Researcher: The target is a VapC family toxin of a type II toxin-antitoxin system, from Thermodesulfobacteriota.

Target sequence: MSCLLDTHALLWTLFDPSRLGTKATDCIQNPDVTVSVSIVSLWEISLKYATGKLELSGVVPDDFPAIVRQSGFELLPIDACDAATFHHLPRMEHKDPFDRLIIWQAISHKLTLISHDSAFAAYRKLGLKVLW

Starting antibody Fv, numbered sequentially along each chain: VH: DVQLQESGPSLVKPSQTLSLTCSVTGDSHRNFLFSWIRKFPGNRLEYMGYVNSSGRRGYNPSLKSRISITRDTSKNQYYLDLNSVTTEDTATYYCANLPKPYWGQGTLVTVSA VL: DIVLTQSPATLSVTPGNSVSLSCRASQSVENELHWYQQKSHESPRLLIKFISTLVSGIPSRFSGSGSGTDFTLSINSVETEDFGMYFCQQSFSPPMTFGGGTKLEIK

Modeller: Structures and outcomes alike are computed rather than measured, with each change in binding reflecting how a structure prediction model scores that variant's interface.

Researcher: The first round is heavy S54I. How does it fare?

Modeller: It is superior by the score and becomes the template, the design that further edits build on. In CDR-H2, heavy Ser54 offers only a backbone hydrogen bond to target Gln29. Isoleucine keeps that bond and nestles against target Thr13, Pro17, Leu20, Thr25, Ile28 and Gln29. Its branched hydrocarbon probably fills a partly nonpolar patch that serine is too small to cover.

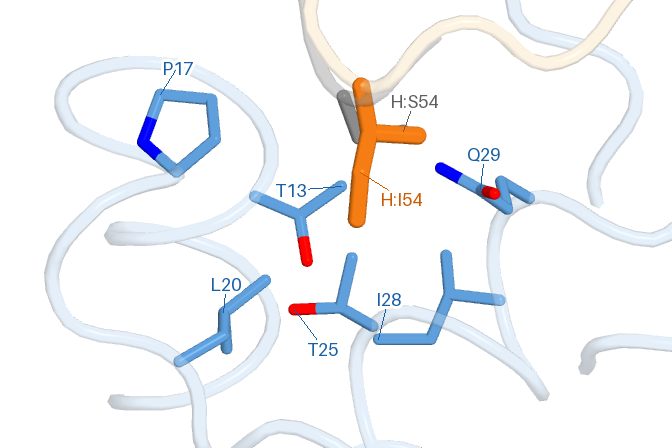
Heavy S54I, with the old side chain gray, the new one orange, and target Thr13, Pro17, Leu20, Thr25, Ile28 and Gln29 blue. Throughout, dashed lines are the polar contacts of just the one model drawn; the description keeps to bonds found in a majority of the models.

Researcher: What about heavy Y50F with heavy S53T?

Modeller: The score is about level, so the template stays. Without its hydroxyl, heavy Phe50 loses a hydrogen bond to the backbone of target Ser71, but still lies against target Ser71 and Gly72. Heavy Thr53 bonds to the backbone of target Thr13 just as serine does. The tyrosine hydroxyl therefore looks dispensable here.

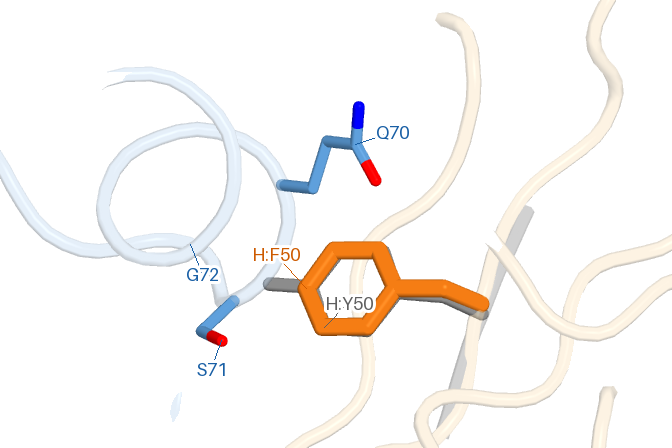
Heavy Y50F beside target Gln70, Ser71 and Gly72.

Researcher: And heavy P99L together with light S91L?

Modeller: This pair is superior by the score, and both edits are carried forward. In CDR-H3, heavy Pro99 touches target Val59 and Ile67, while leucine keeps only the latter. In CDR-L3, light Ser91 rests against target Gln70, whereas leucine reaches target Ala66 and bonds to that glutamine through its own backbone. Light Pro94 also gains contact with target Arg69. Better nonpolar cover of this target helix may be the benefit, but neither leucine can be credited alone.

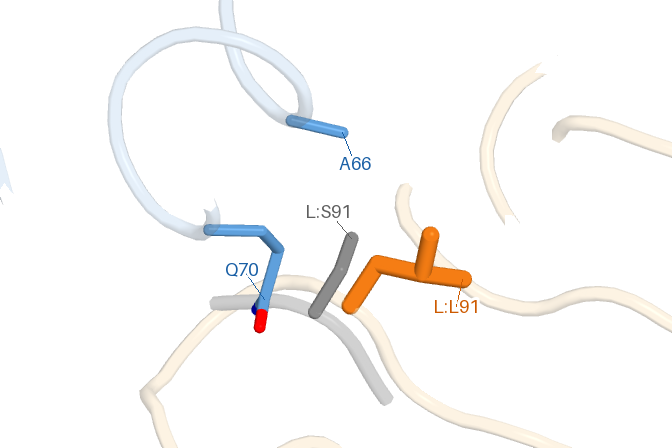
Light S91L with target Ala66 and Gln70.

Researcher: How do heavy Y50D and light K49Y do?

Modeller: They are far inferior by the score. Heavy Asp50 only grazes target Gln70, giving up tyrosine's packing against target Ser71 and its bonds to the backbone of target Ser71 and Gly72. Light Lys49, a framework residue, forms a salt bridge with target Asp63, while tyrosine there finds no lasting contact. Losing the ring, the charge pair or both could explain the drop.

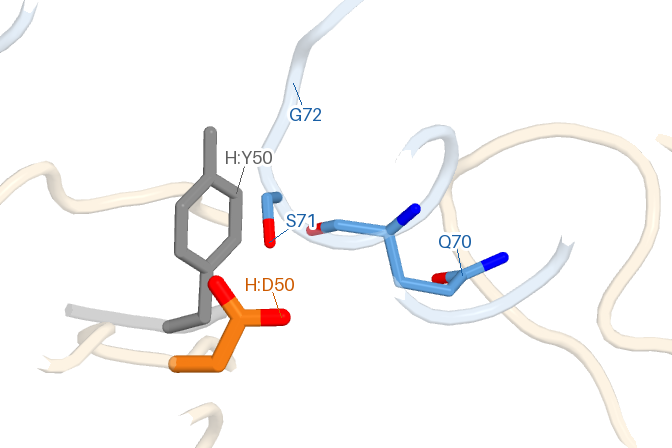
Heavy Y50D near target Gln70, Ser71 and Gly72.

Researcher: What comes of heavy G55V plus light F92Y?

Modeller: By the score, the result is inferior to the template. Heavy Gly55 brushes target Gln29, and valine makes no stable contact. Light Tyr92 still leans on target Arg69 but lacks the backbone hydrogen bond that phenylalanine makes to it. Valine may strain a loop that suits glycine's flexibility, though the two effects are not separated.

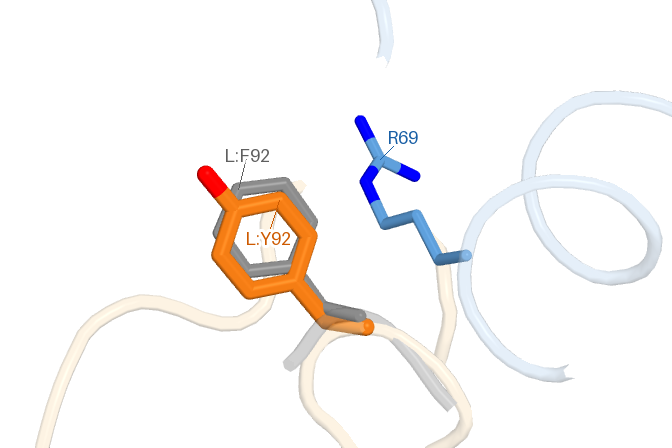
Light F92Y next to target Arg69.

Researcher: This round pairs heavy N52L with light M96L. What happens?

Modeller: The design is superior by the score and becomes the template. Heavy Asn52 scarcely reaches target Ser71 and Phe73, while leucine packs against both, plausibly a better partner for the aromatic ring. Light Leu96 keeps methionine's contact with target Gln70. Elsewhere, heavy Lys100 gains a bond to the backbone of target Ser57 and contact with target Val59, while heavy Ser53 loses its bonds to the backbone of target Thr13 and Leu14. Either edit could contribute.

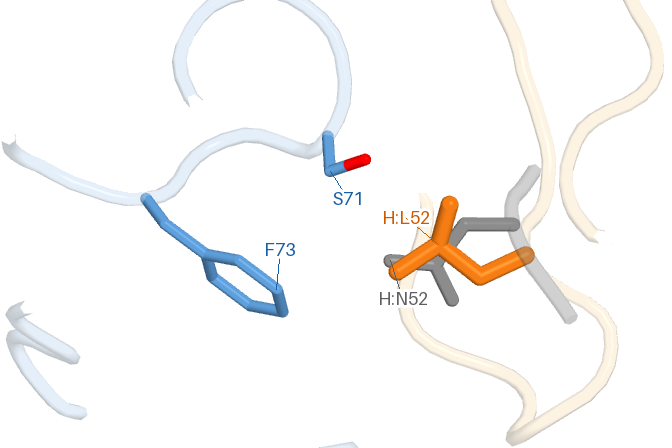
Heavy N52L with target Ser71 and Phe73.

Researcher: What about light I51A and light F92W?

Modeller: That combination scores as inferior. Light position 51 has no steady contact with either side chain. Light Trp92 keeps phenylalanine's packing against target Arg69 and adds a backbone hydrogen bond, so these contacts do not explain the decline. Alanine might leave CDR-L2 less well supported.

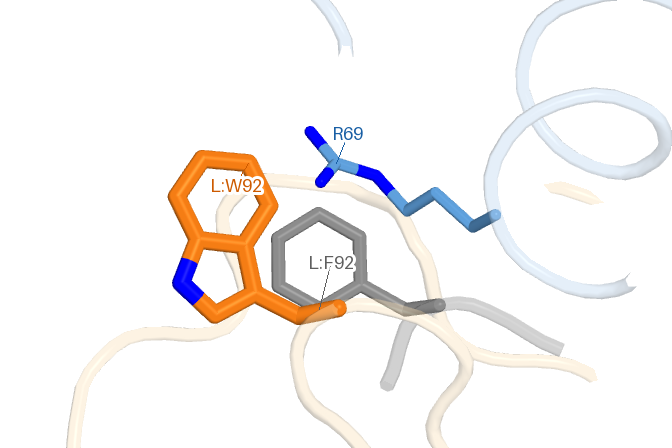
Light F92W beside target Arg69.

Researcher: And light L91F by itself?

Modeller: It is inferior by the score, so leucine stays. The ring retains contact with target Ala66 and reaches target Arg69, but the backbone bond to target Gln70 disappears. Heavy Phe32 also loses touch with target Val59. A bulky, rigid side chain probably shifts how the antibody sits on the helix.

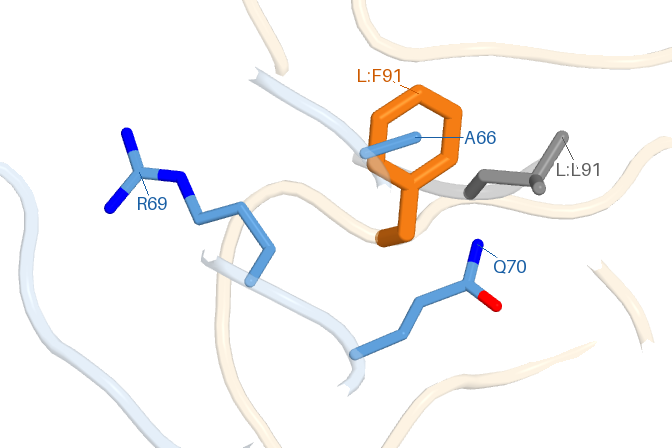
Light L91F among target Ala66, Arg69 and Gln70.

Researcher: How does light E32I turn out?

Modeller: The score marks it as inferior. Light Glu32, in CDR-L1, forms a salt bridge with target Arg69, while isoleucine merely skims target Pro65, Ala66 and Arg69. It seems to surrender a charge pair without gaining useful packing in exchange.

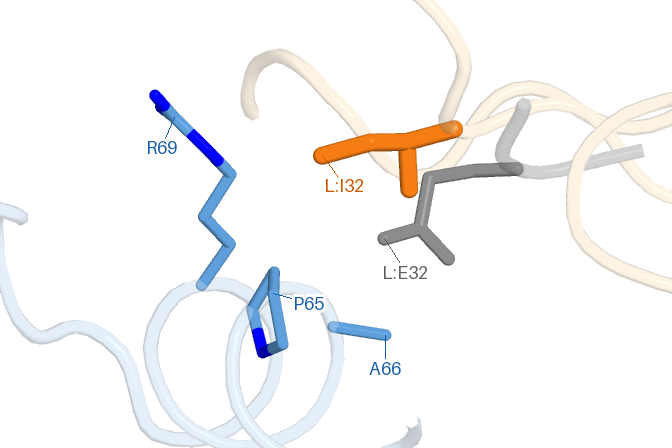
Light E32I near target Pro65, Ala66 and Arg69.

Researcher: What does heavy F34L do alongside light F92W?

Modeller: The pair roughly ties with the template and is not kept. Neither residue at heavy position 34 holds a target contact, and light Trp92 lies against target Arg69 as phenylalanine does. Tryptophan can thus be tolerated, which casts suspicion on light I51A in the earlier pairing. The salt bridge from light Glu32 also vanishes without evident cost, so its loss may not fully explain the light E32I result.

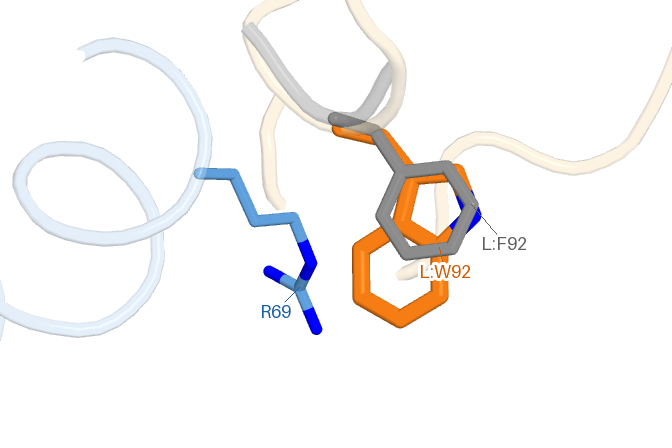
Light F92W shown with target Arg69.

Researcher: And light E30W?

Modeller: The score is essentially unchanged, and the template stands. Light Glu30 only brushes target Arg69, and tryptophan finds no steady partner, although light Phe92 regains its backbone bond to that arginine. The position appears too peripheral for the extra bulk to matter.

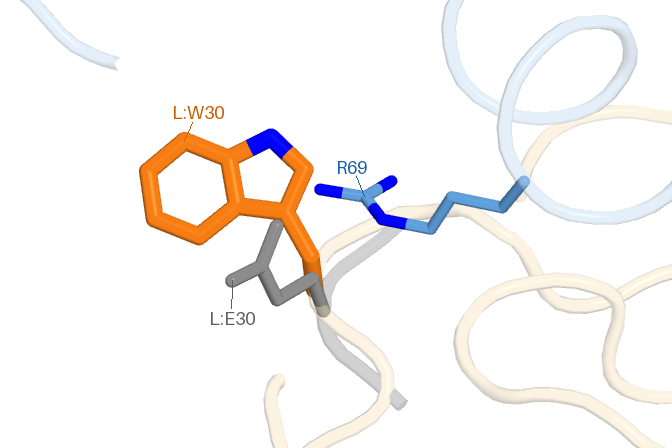
Light E30W and target Arg69.

Researcher: What happens with light F92D?

Modeller: It comes out about even by the score, so phenylalanine remains. Light Asp92 replaces ring packing against target Arg69 with a salt bridge, while light Glu32 loses its own bridge to that residue. The arginine apparently just swaps acidic partners.

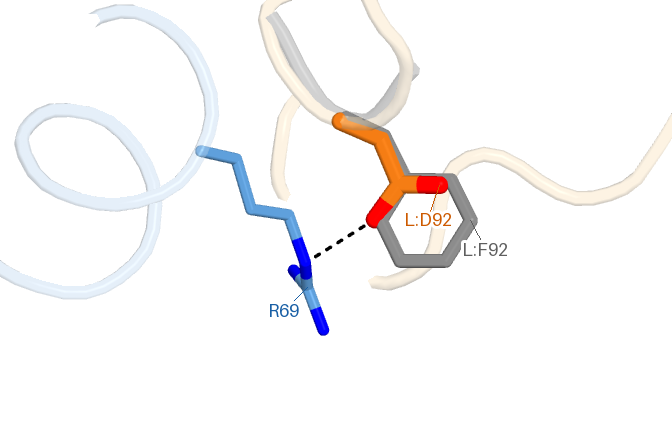
Light F92D beside target Arg69.

Researcher: How about heavy H29L with light F92E?

Modeller: These score on a par with the template, and neither is adopted. Heavy His29 has a glancing contact with target Phe15, which leucine lacks. Light Glu92 trades packing for a salt bridge with target Arg69, again at the expense of light Glu32. An extra acid here seems to add no net benefit.

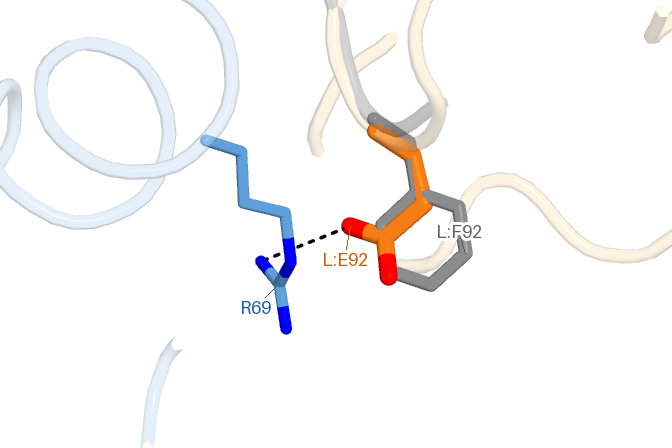
Light F92E next to target Arg69.

Researcher: What does heavy L52K do alone?

Modeller: By the score it is far inferior. Lysine keeps leucine's contacts with target Ser71 and Phe73 and even adds a hydrogen bond to the serine's backbone. However, heavy Ile54 loses target Thr25, heavy Leu99 loses target Ala66, and heavy Lys100 loses its bond to target Ser57. A likely reason is that one hydrogen bond cannot repay the cost of partly burying a charge.

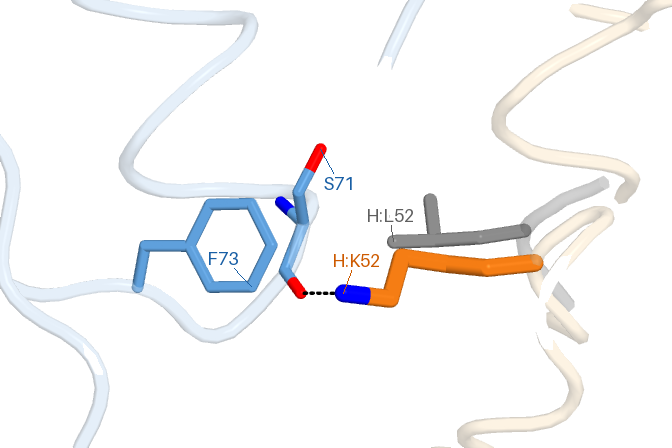
Heavy L52K with target Ser71 and Phe73.

Researcher: And heavy L52W combined with heavy S53K?

Modeller: The pair scores as far inferior to the template. Heavy Trp52 keeps target Ser71 but touches target Leu14 in place of Phe73. Heavy Lys53 presses on target Pro17, which serine hardly reaches. Tryptophan may be too large for leucine's niche, or the new charge may be unwelcome, and this round cannot distinguish the two.

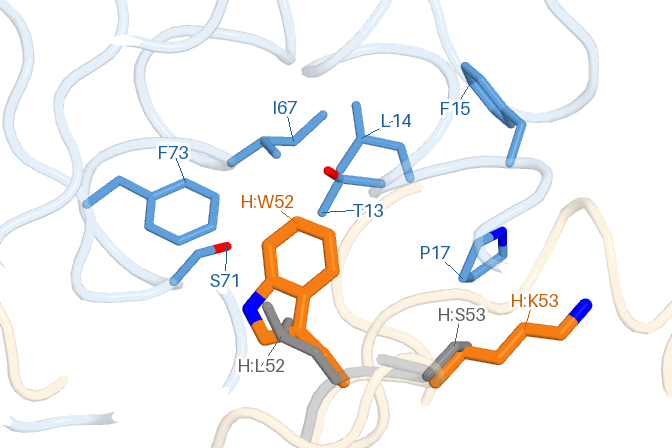
Heavy L52W and S53K amid target residues including Leu14, Pro17, Ser71 and Phe73.

Researcher: What follows from heavy Y50F and heavy R56P?

Modeller: A far inferior design by the score. Heavy Arg56 hydrogen bonds to the backbone of target Ile28, Asn30, Val33 and Gly72 and lies against target Gln29 and Phe73. Proline keeps none of this. Heavy Phe50 loses tyrosine's hydrogen bonds but contacts target Gln70 and Ser71. Since heavy Y50F is tolerated in an earlier pairing, replacing the arginine is the likelier cause.

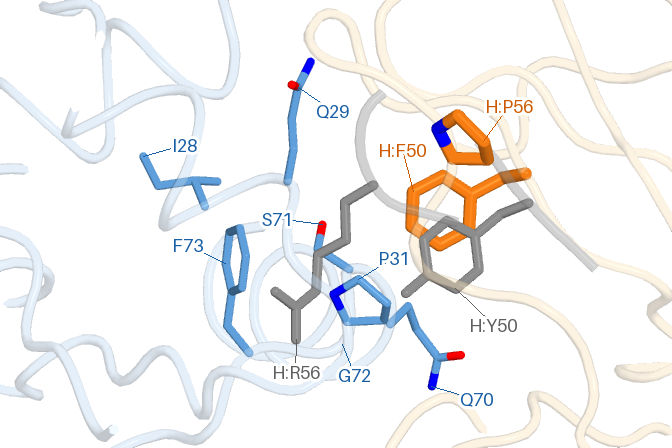
Heavy R56P and Y50F with target residues including Ile28, Gln29, Ser71, Gly72 and Phe73.

Researcher: How do heavy R56F and heavy R57L fare?

Modeller: They prove far inferior by the score. Heavy Phe56 rests against target Gln29 and Pro31, but its ring cannot donate arginine's hydrogen bonds to backbone carbonyls. Heavy Arg57 only grazes target Pro31, and leucine there has no steady contact. That again points to heavy Arg56, though it is never changed alone.

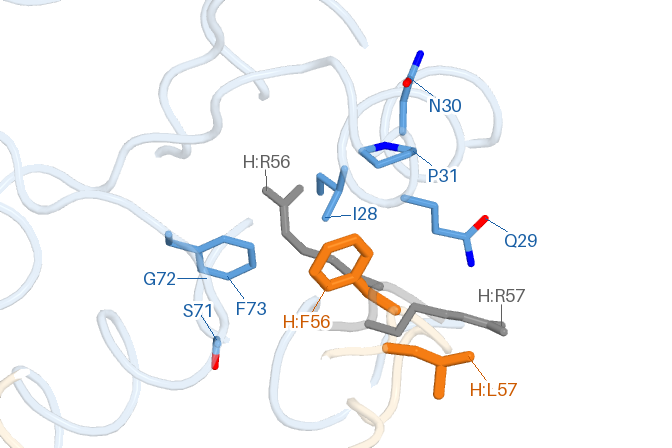
Heavy R56F and R57L with target residues including Ile28, Gln29, Asn30, Pro31 and Gly72.

Researcher: Which design is best overall?

Modeller: It is the template carrying heavy N52L, S54I and P99L with light S91L and M96L. It is far superior to the start by the score, and its interface is predicted with confidence.

Final sequence: VH: DVQLQESGPSLVKPSQTLSLTCSVTGDSHRNFLFSWIRKFPGNRLEYMGYVLSIGRRGYNPSLKSRISITRDTSKNQYYLDLNSVTTEDTATYYCANLLKPYWGQGTLVTVSA VL: DIVLTQSPATLSVTPGNSVSLSCRASQSVENELHWYQQKSHESPRLLIKFISTLVSGIPSRFSGSGSGTDFTLSINSVETEDFGMYFCQQLFSPPLTFGGGTKLEIK

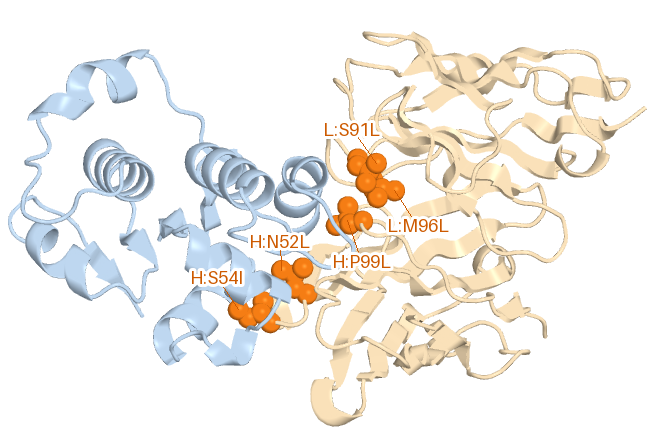
The whole final complex, with the target pale blue, the binder pale orange and the side chains that differ from the start as orange spheres.

Researcher: So what does this target want from a binder?

Modeller: The predictions favor medium-sized aliphatic side chains around a few polar anchors. In CDR-H2, that means heavy Ile54 on the patch around target Pro17 and Ile28, heavy Leu52 against target Phe73, an aromatic ring at heavy 50 over target Ser71, and heavy Arg56 bonding to the target backbone.

Along the target helix bearing Ala66, Ile67 and Gln70, they favor leucines at heavy 99, light 91 and light 96, although each arrives in a paired edit. Light Lys49 complements target Asp63, and light Glu32 complements target Arg69, while light 92 accepts either a ring or an acid.

For predicted binding, avoid lysine at heavy 52, phenylalanine at light 91 and isoleucine at light 32. Paired edits also warn against replacing heavy Arg56, crowding heavy 52 and 53, or removing the ring at heavy 50 together with the charge at light 49.